User: The target is a bacterial lyase, or possibly one domain of it: MATSPDGSLWVTLYGKGALLRVDPAAMKVVKEYALPAGRGGGPYAVTVDAAGIVWANEIATDTVVRLDPQTEQIRVFPLPSTGVGIRKLIVDAEGRLWYMGSHNGRLGVIE

The starting design is a 63-residue minibinder: GIREVRESDIKDIKLLSKTPDMITIRITTADGRIYIPRLANDASLRSADNPFYYALKKFGVLD

Folding the sequences together gives this model.
């Protein structure tokens, strides 16, 4: 799970294929976002960049999902390789996203 | 844009600076690209799930 600058908590639902937005102060699910790969898509890693954009992967389709919480727009980006197996996404101070393909040994960068 | 390199195609990683809060590393890839990310210096750098964990160990950047 990951925390955005406004304090929202973001949780991946692996089996359901969704992202949850949670208000931890209210202990309330604010919204559930169905991700494009659908049920069984396997969203696993989630992180939030400095602009508040939420990033998650979908294991089943070798994709990364970009969700803008302000517009609620969801975009999907195919990874350059298959069988990747991302377990963690991290953001550097320059705003790049980094991942490791746990199944294929690829270091990835998203700019 | 999304770019991937095989771990074997990372030519070099050097530690440029380290504070309690941040590390700065220089990554040189076989195709000549250079990245200088600034990363949080926290426990996540020592997790095998962290994208940089194995590369940082391979190049002797983490103790």
């Amino acid at each position: 799970m990951a925390t955005s600058p406004d304090g929202s908590l973001w949780v991946t639902l692996y089996g359901k294929g969704a992202l949850l937005r949670v208000d931890p102060a209210a202990m309330k699910v604010v919204k559930e976002y169905a991700l494009p790969a659908g049920r069984g898509g396997g969203p696993y890693a989630v992180t939030v960049d400095a602009a508040g954009i939420v990033w998650a992967n979908e294991i089943a389709t070798d994709t990364v999902v970009r969700l803008d919480p302000q517009t609620e727009q969801i975009r999907v980006f195919p990874l350059p390789s298959t069988g990747v197996g991302i377990r963690k996404l991290i953001v550097d101070a320059e705003g790049r996203l980094w991942y490791m393909g746990s199944h294929n040994g690829r270091l990835g960068v998203i700019e | 844009g999304i770019r991937e390199v095989r771990e074997s195609d990372i030519k070099d990683i050097k530690l440029l600076s380290k504070t309690p809060d941040m590390i700065t590393i220089r990554i040189t890839t076989a195709d000549g690209r250079i990245y200088i990310p600034r990363l949080a210096n926290d426990a996540s750098l020592r997790s095998a799930d962290n994208p940089f964990y194995y590369a940082l160990k391979k190049f002797g950047v983490l103790d």

How does it sit?

Advisor: The binder's first strand pairs with the target's strand around Leu107 to Glu111. Binder Ile27, Tyr35, Pro37, Pro51 and Phe52 gather around target Trp98, while binder Arg38 reaches target Ala93 and Glu94. All structures and effects here are computed by structure prediction, not measured.

User: What happens with binder Glu4 to Lys, Arg38 to Lys and Phe52 to Tyr?

Advisor: Predicted affinity is much lower, so the starting design stays. The pose shifts, position 4 loses its hydrogen bonds to target Ser81 and Tyr99, and position 38 loses its salt bridge to target Glu94. Lys4 may be unwelcome near the target's positive Arg106, but this round cannot separate the substitutions.

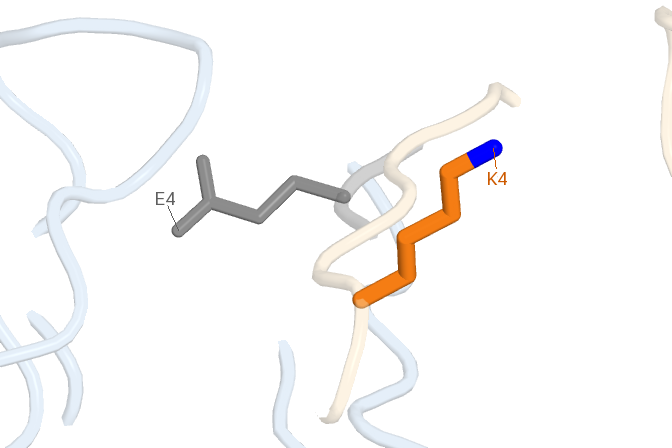
Glu4 to Lys with the designs overlaid, old side chain gray and new orange; target residues, blue in these close-ups, are too distant to appear. Dashes in these pictures mark polar contacts in a single prediction; the text goes by what most predictions agree on, which may be fewer bonds.

User: And Arg6 to Pro?

Advisor: This is predicted to strengthen binding, and it becomes the working design. Arg6 sat near the like charge of target Arg106. Proline packs against that residue instead, and binder Glu7 gains contact with target Met100. Relief of repulsion is a likely reason.

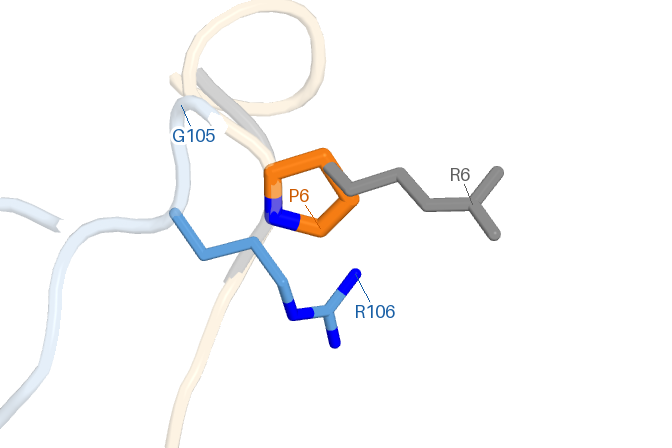
Arg6 to Pro beside target Gly105 and Arg106.

User: Tyr35 to Ala, Arg38 to Ser and Leu39 to Lys?

Advisor: Predicted affinity is far lower, and the variant is dropped. No reliable pose emerges, so the new contacts are unknown. Alanine lacks the ring that covered target Arg96, Trp98 and Val109, which may contribute.

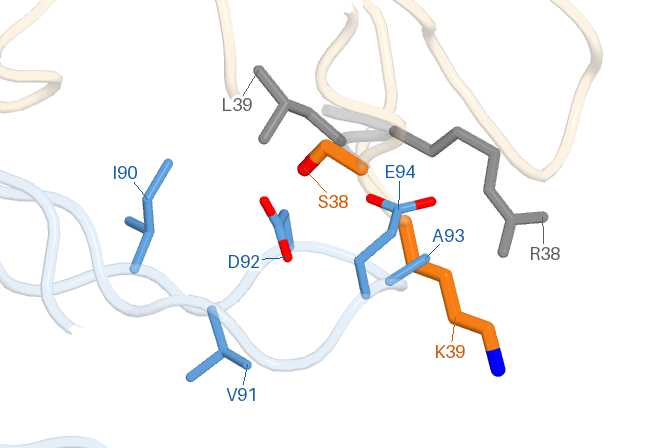
Arg38 to Ser and Leu39 to Lys, overlaid on the earlier pose, near target Ile90 to Glu94.

User: What about Val5 to Leu, Arg38 to Phe and Asp49 to Trp?

Advisor: They are predicted to weaken binding greatly and are not kept. The binder's placement is again uncertain. Binder Arg38 and Asp49 had salt bridges to target Glu94 and Arg87, which aromatic rings cannot form, though the cause is unresolved.

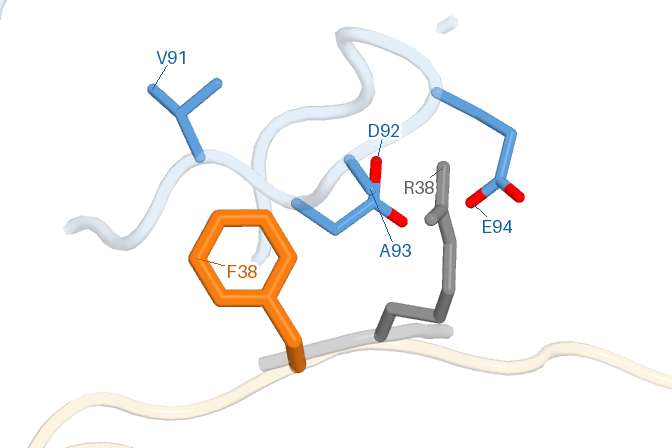
Arg38 to Phe near target Val91 to Glu94.

User: Ile2 to Met, Arg3 to Glu and Leu39 to Met?

Advisor: Predicted affinity is much lower, so the working design stands. Met2 trades target Tyr99 for Phe77, while Glu3 keeps the backbone bond to target Val109. Met39 leaves target Asp92 and only grazes Ile90. The flexible methionines may fit less snugly.

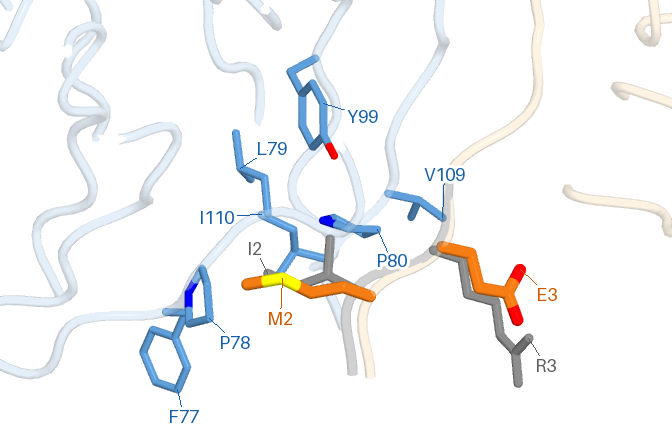
Ile2 to Met and Arg3 to Glu near target Phe77, Pro80, Tyr99, Val109 and Ile110.

User: How does Arg38 to Ser do alone?

Advisor: Predicted affinity is about the same, and arginine stays. Serine gives up the salt bridge but still hydrogen-bonds to target Ala93 and Glu94. The charge seems dispensable, which points to Ala35 or Lys39 in the earlier combination.

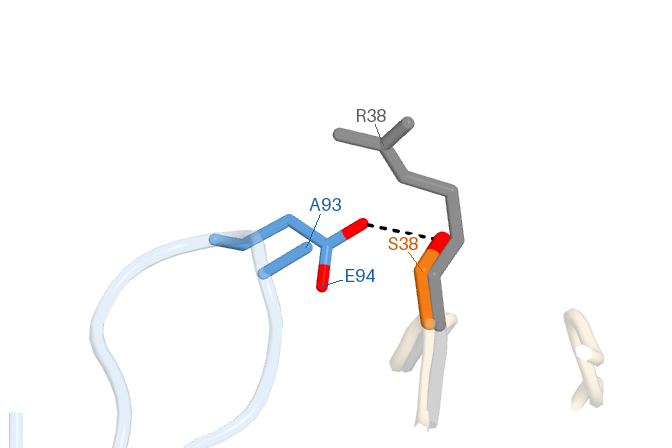
Arg38 to Ser beside target Ala93 and Glu94.

User: Tyr35 to Trp?

Advisor: It makes little difference to predicted binding and is not adopted. The larger ring loses target Arg96 but still covers Trp98 and Val109, apparently enough for this site.

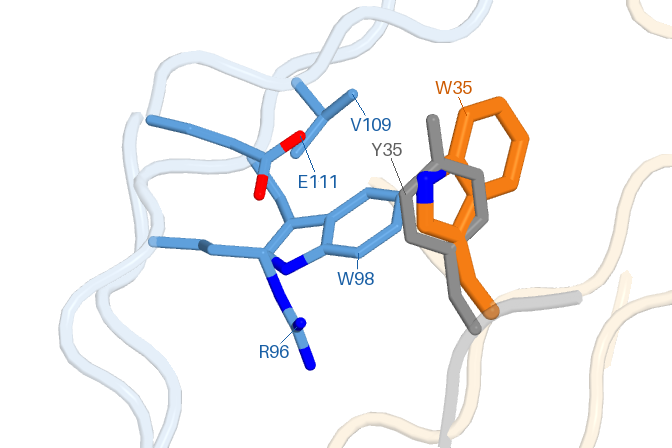
Tyr35 to Trp among target Arg96, Trp98, Val109 and Glu111.

User: Val5 to Leu, Ile10 to Val and Phe52 to Val?

Advisor: The set is predicted to weaken binding sharply and is discarded. Leu5 adds packing on target Leu107, but Val10 hardly reaches that residue. Val52 loses target Trp98 and only brushes Ile90 and Leu107. The smaller side chains probably leave this hydrophobic patch underfilled.

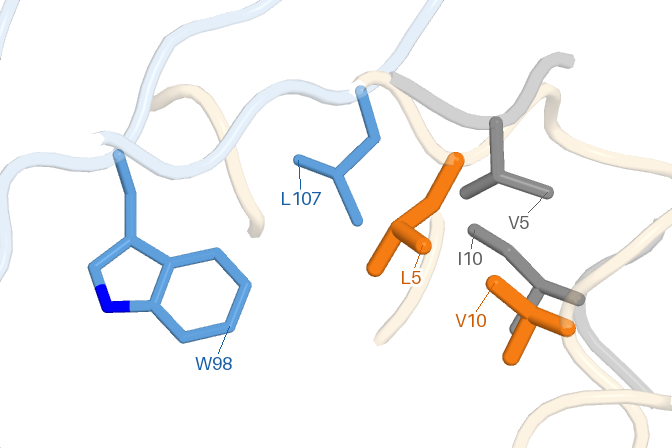
Val5 to Leu and Ile10 to Val near target Trp98 and Leu107.

User: Arg3 to Thr, Ser47 to Asp and Asn50 to Asp?

Advisor: Predicted affinity is higher, and all three join Pro6 in the working design. Thr3 keeps the backbone bond to target Val109. Position 47, previously without a steady contact, now forms a salt bridge with target Lys88. Binder Asp50 packs against that lysine, and binder Ser44 hydrogen-bonds to it. Charge complementarity is a plausible explanation, though no substitution is isolated.

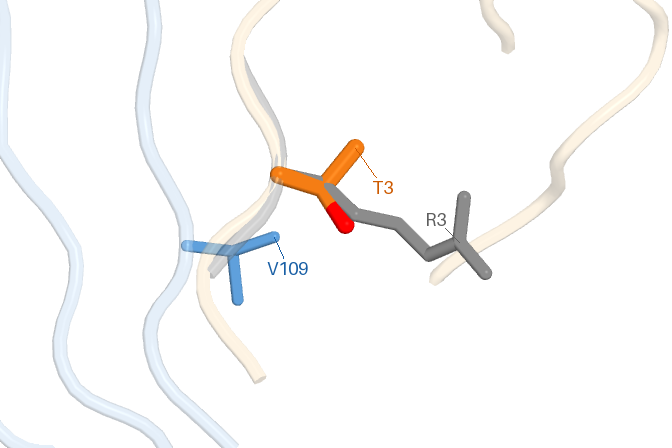
Arg3 to Thr beside target Val109.

User: What does Glu4 to Pro do?

Advisor: It is predicted to weaken binding greatly, so glutamate stays. The pose shifts, and position 4 loses its hydrogen bonds to target Ser81 and Tyr99 and its salt bridge to Arg106. Proline only skims target Pro78 and Pro80. It also lacks a backbone NH, which may disturb the strand.

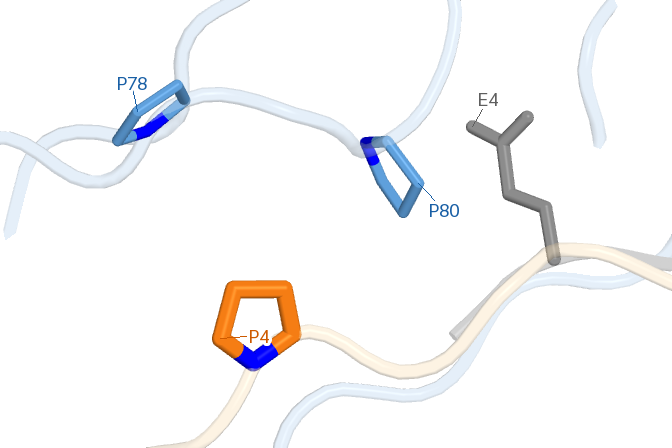
Glu4 to Pro with the designs overlaid, near target Pro78 and Pro80.

User: Pro37 to Val?

Advisor: Predicted affinity hardly moves, and proline remains. Valine rests on the same target residues, Asp92 and Trp98, so either compact nonpolar side chain seems adequate.

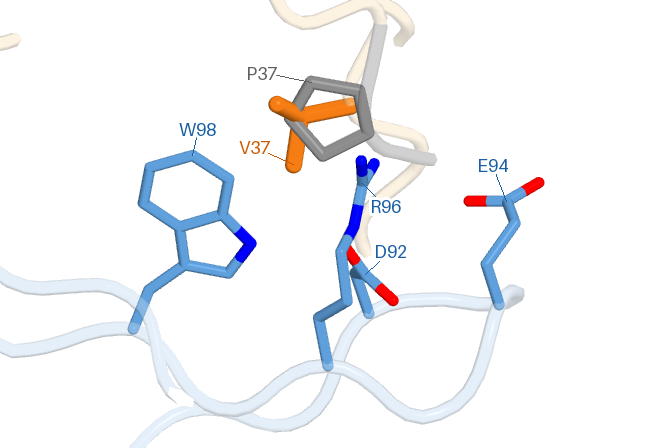
Pro37 to Val near target Asp92, Glu94, Arg96 and Trp98.

User: And Arg38 to Lys alone?

Advisor: Predicted binding is essentially unchanged, so the working design holds. Lysine retains the backbone bond to target Ala93 and the salt bridge to Glu94. That makes Lys4 or Tyr52 the likelier trouble in the first round.

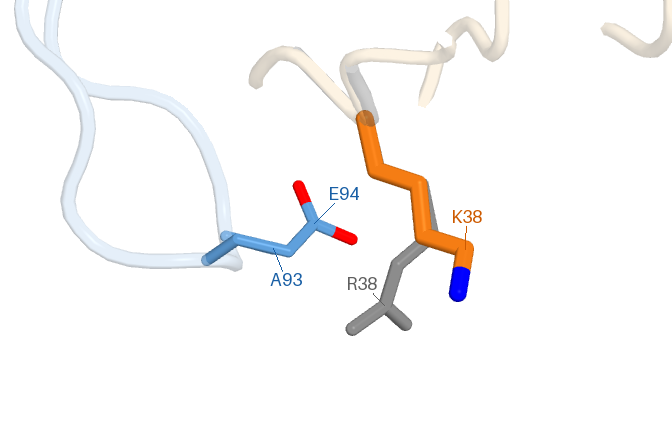
Arg38 to Lys beside target Ala93 and Glu94.

User: Leu39 to Met, Ser44 to Pro and Asp47 to Ala?

Advisor: Predicted affinity is far lower, and none is carried forward. Met39 moves from target Asp92 to Ile90. Pro44 loses the hydrogen bond to target Lys88, and Ala47 loses the salt bridge. This fits a role for the lysine contacts, although Met39 may also be costly.

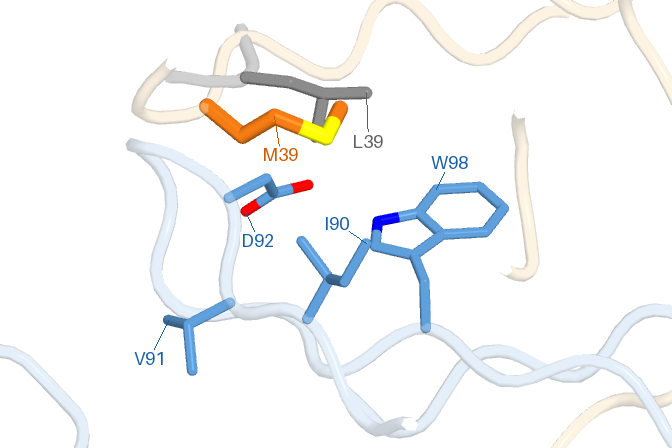
Leu39 to Met near target Ile90, Val91, Asp92 and Trp98.

User: What about Ser44 to Asn?

Advisor: Predicted affinity is similar, and serine is retained. Asparagine also hydrogen-bonds to target Lys88 and packs against it, which may be why the exchange is tolerated.

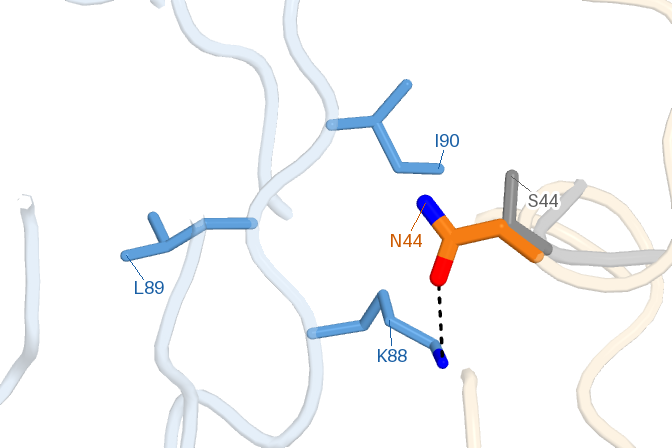
Ser44 to Asn near target Lys88, Leu89 and Ile90.

User: Tyr35 to Asn, Leu45 to Ala and Phe52 to Tyr?

Advisor: Together they are predicted to weaken binding severely and are set aside. No dependable pose remains to explain why. The original residues covered target Trp98, Val109, Ile90 and Leu107, so smaller or more polar replacements may suit that surface poorly.

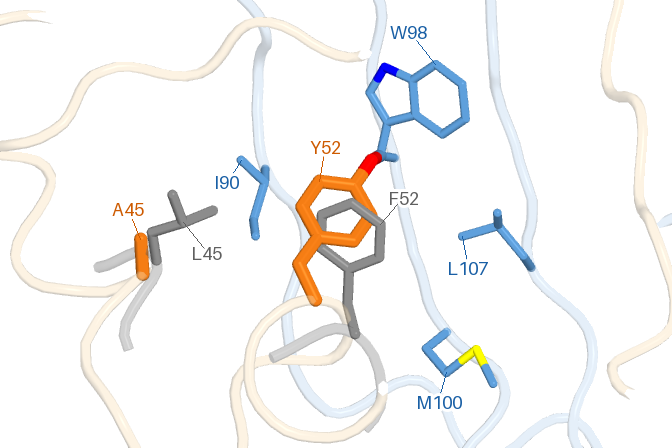
Phe52 to Tyr and Leu45 to Ala near target Ile90, Trp98, Met100 and Leu107.

User: Pro51 to Ser?

Advisor: There is little predicted change in affinity, and proline stays. Serine still touches target Met100. Its lost contact with target Ser102, and binder Ala55's with Met100, seem to matter little.

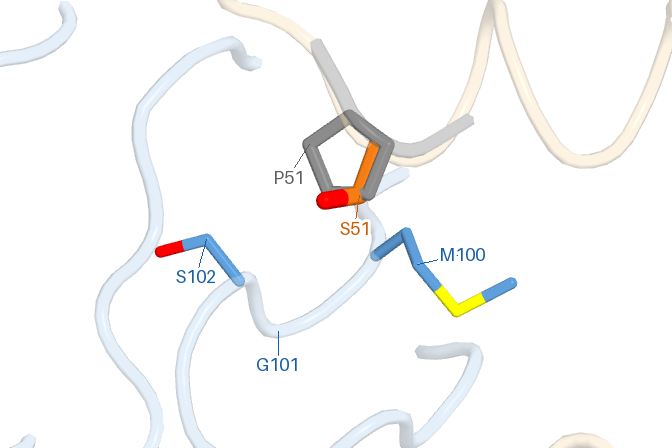
Pro51 to Ser near target Met100, Gly101 and Ser102.

User: Glu4 to Ile, Val5 to Ile and Tyr35 to Arg?

Advisor: Predicted affinity is about level, so the working design is unchanged. The pose shifts, and position 5's backbone bond slides from target Leu107 to Val109. Ile4 packs on target Phe77, Pro80 and Ile110. Arg35 lies near the like charge of target Arg96, but packs on Trp98 and forms a salt bridge with Glu111. These contacts may offset the loss of Glu4's polar network.

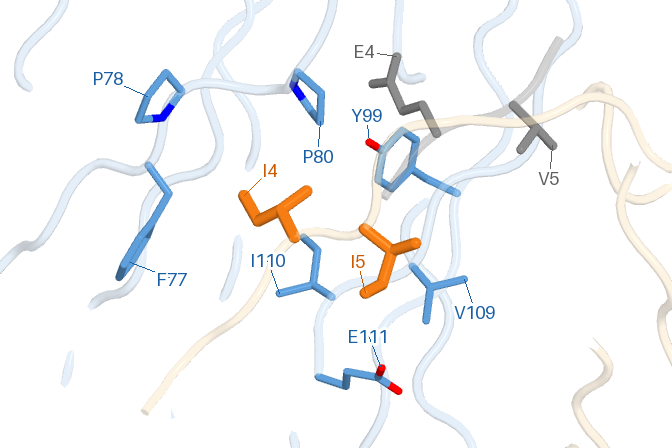
Glu4 to Ile and Val5 to Ile with the designs overlaid, near target Phe77, Pro80, Val109, Ile110 and Glu111.

User: Which design comes out best, and what does this target want?

Advisor: The best carries Arg3 to Thr, Arg6 to Pro, Ser47 to Asp and Asn50 to Asp: GITEVPESDIKDIKLLSKTPDMITIRITTADGRIYIPRLANDASLRDADDPFYYALKKFGVLD

Its predicted affinity is much higher than the starting design's, and its interface is modelled with confidence.

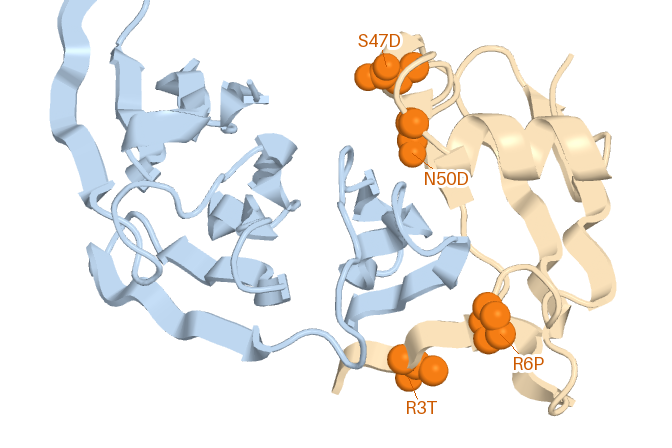
The final complex, target pale blue and binder pale orange, with side chains changed from the start as orange spheres.

The predictions favor an opening strand paired with the target's Gly105 to Glu111 stretch. Binder position 4 suits glutamate, bonded to target Ser81, Tyr99 and Arg106, though isoleucine is tolerated in a shifted pose with accompanying substitutions. Avoid proline at 4, and prefer proline to arginine at 6.

They also favor hydrophobic cover over target Ile90, Trp98 and Leu107 from binder Ile10, Leu45, Phe52 and a large side chain at 35. Shrinking these, or replacing binder Ile2 or Leu39, looks risky, though that evidence comes only from combined substitutions. Around target Lys88, they favor aspartates at binder 47 and 50 and a hydrogen-bonding residue at 44. Binder positions 37, 38 and 51 are more forgiving, accepting valine, serine or lysine, and serine respectively.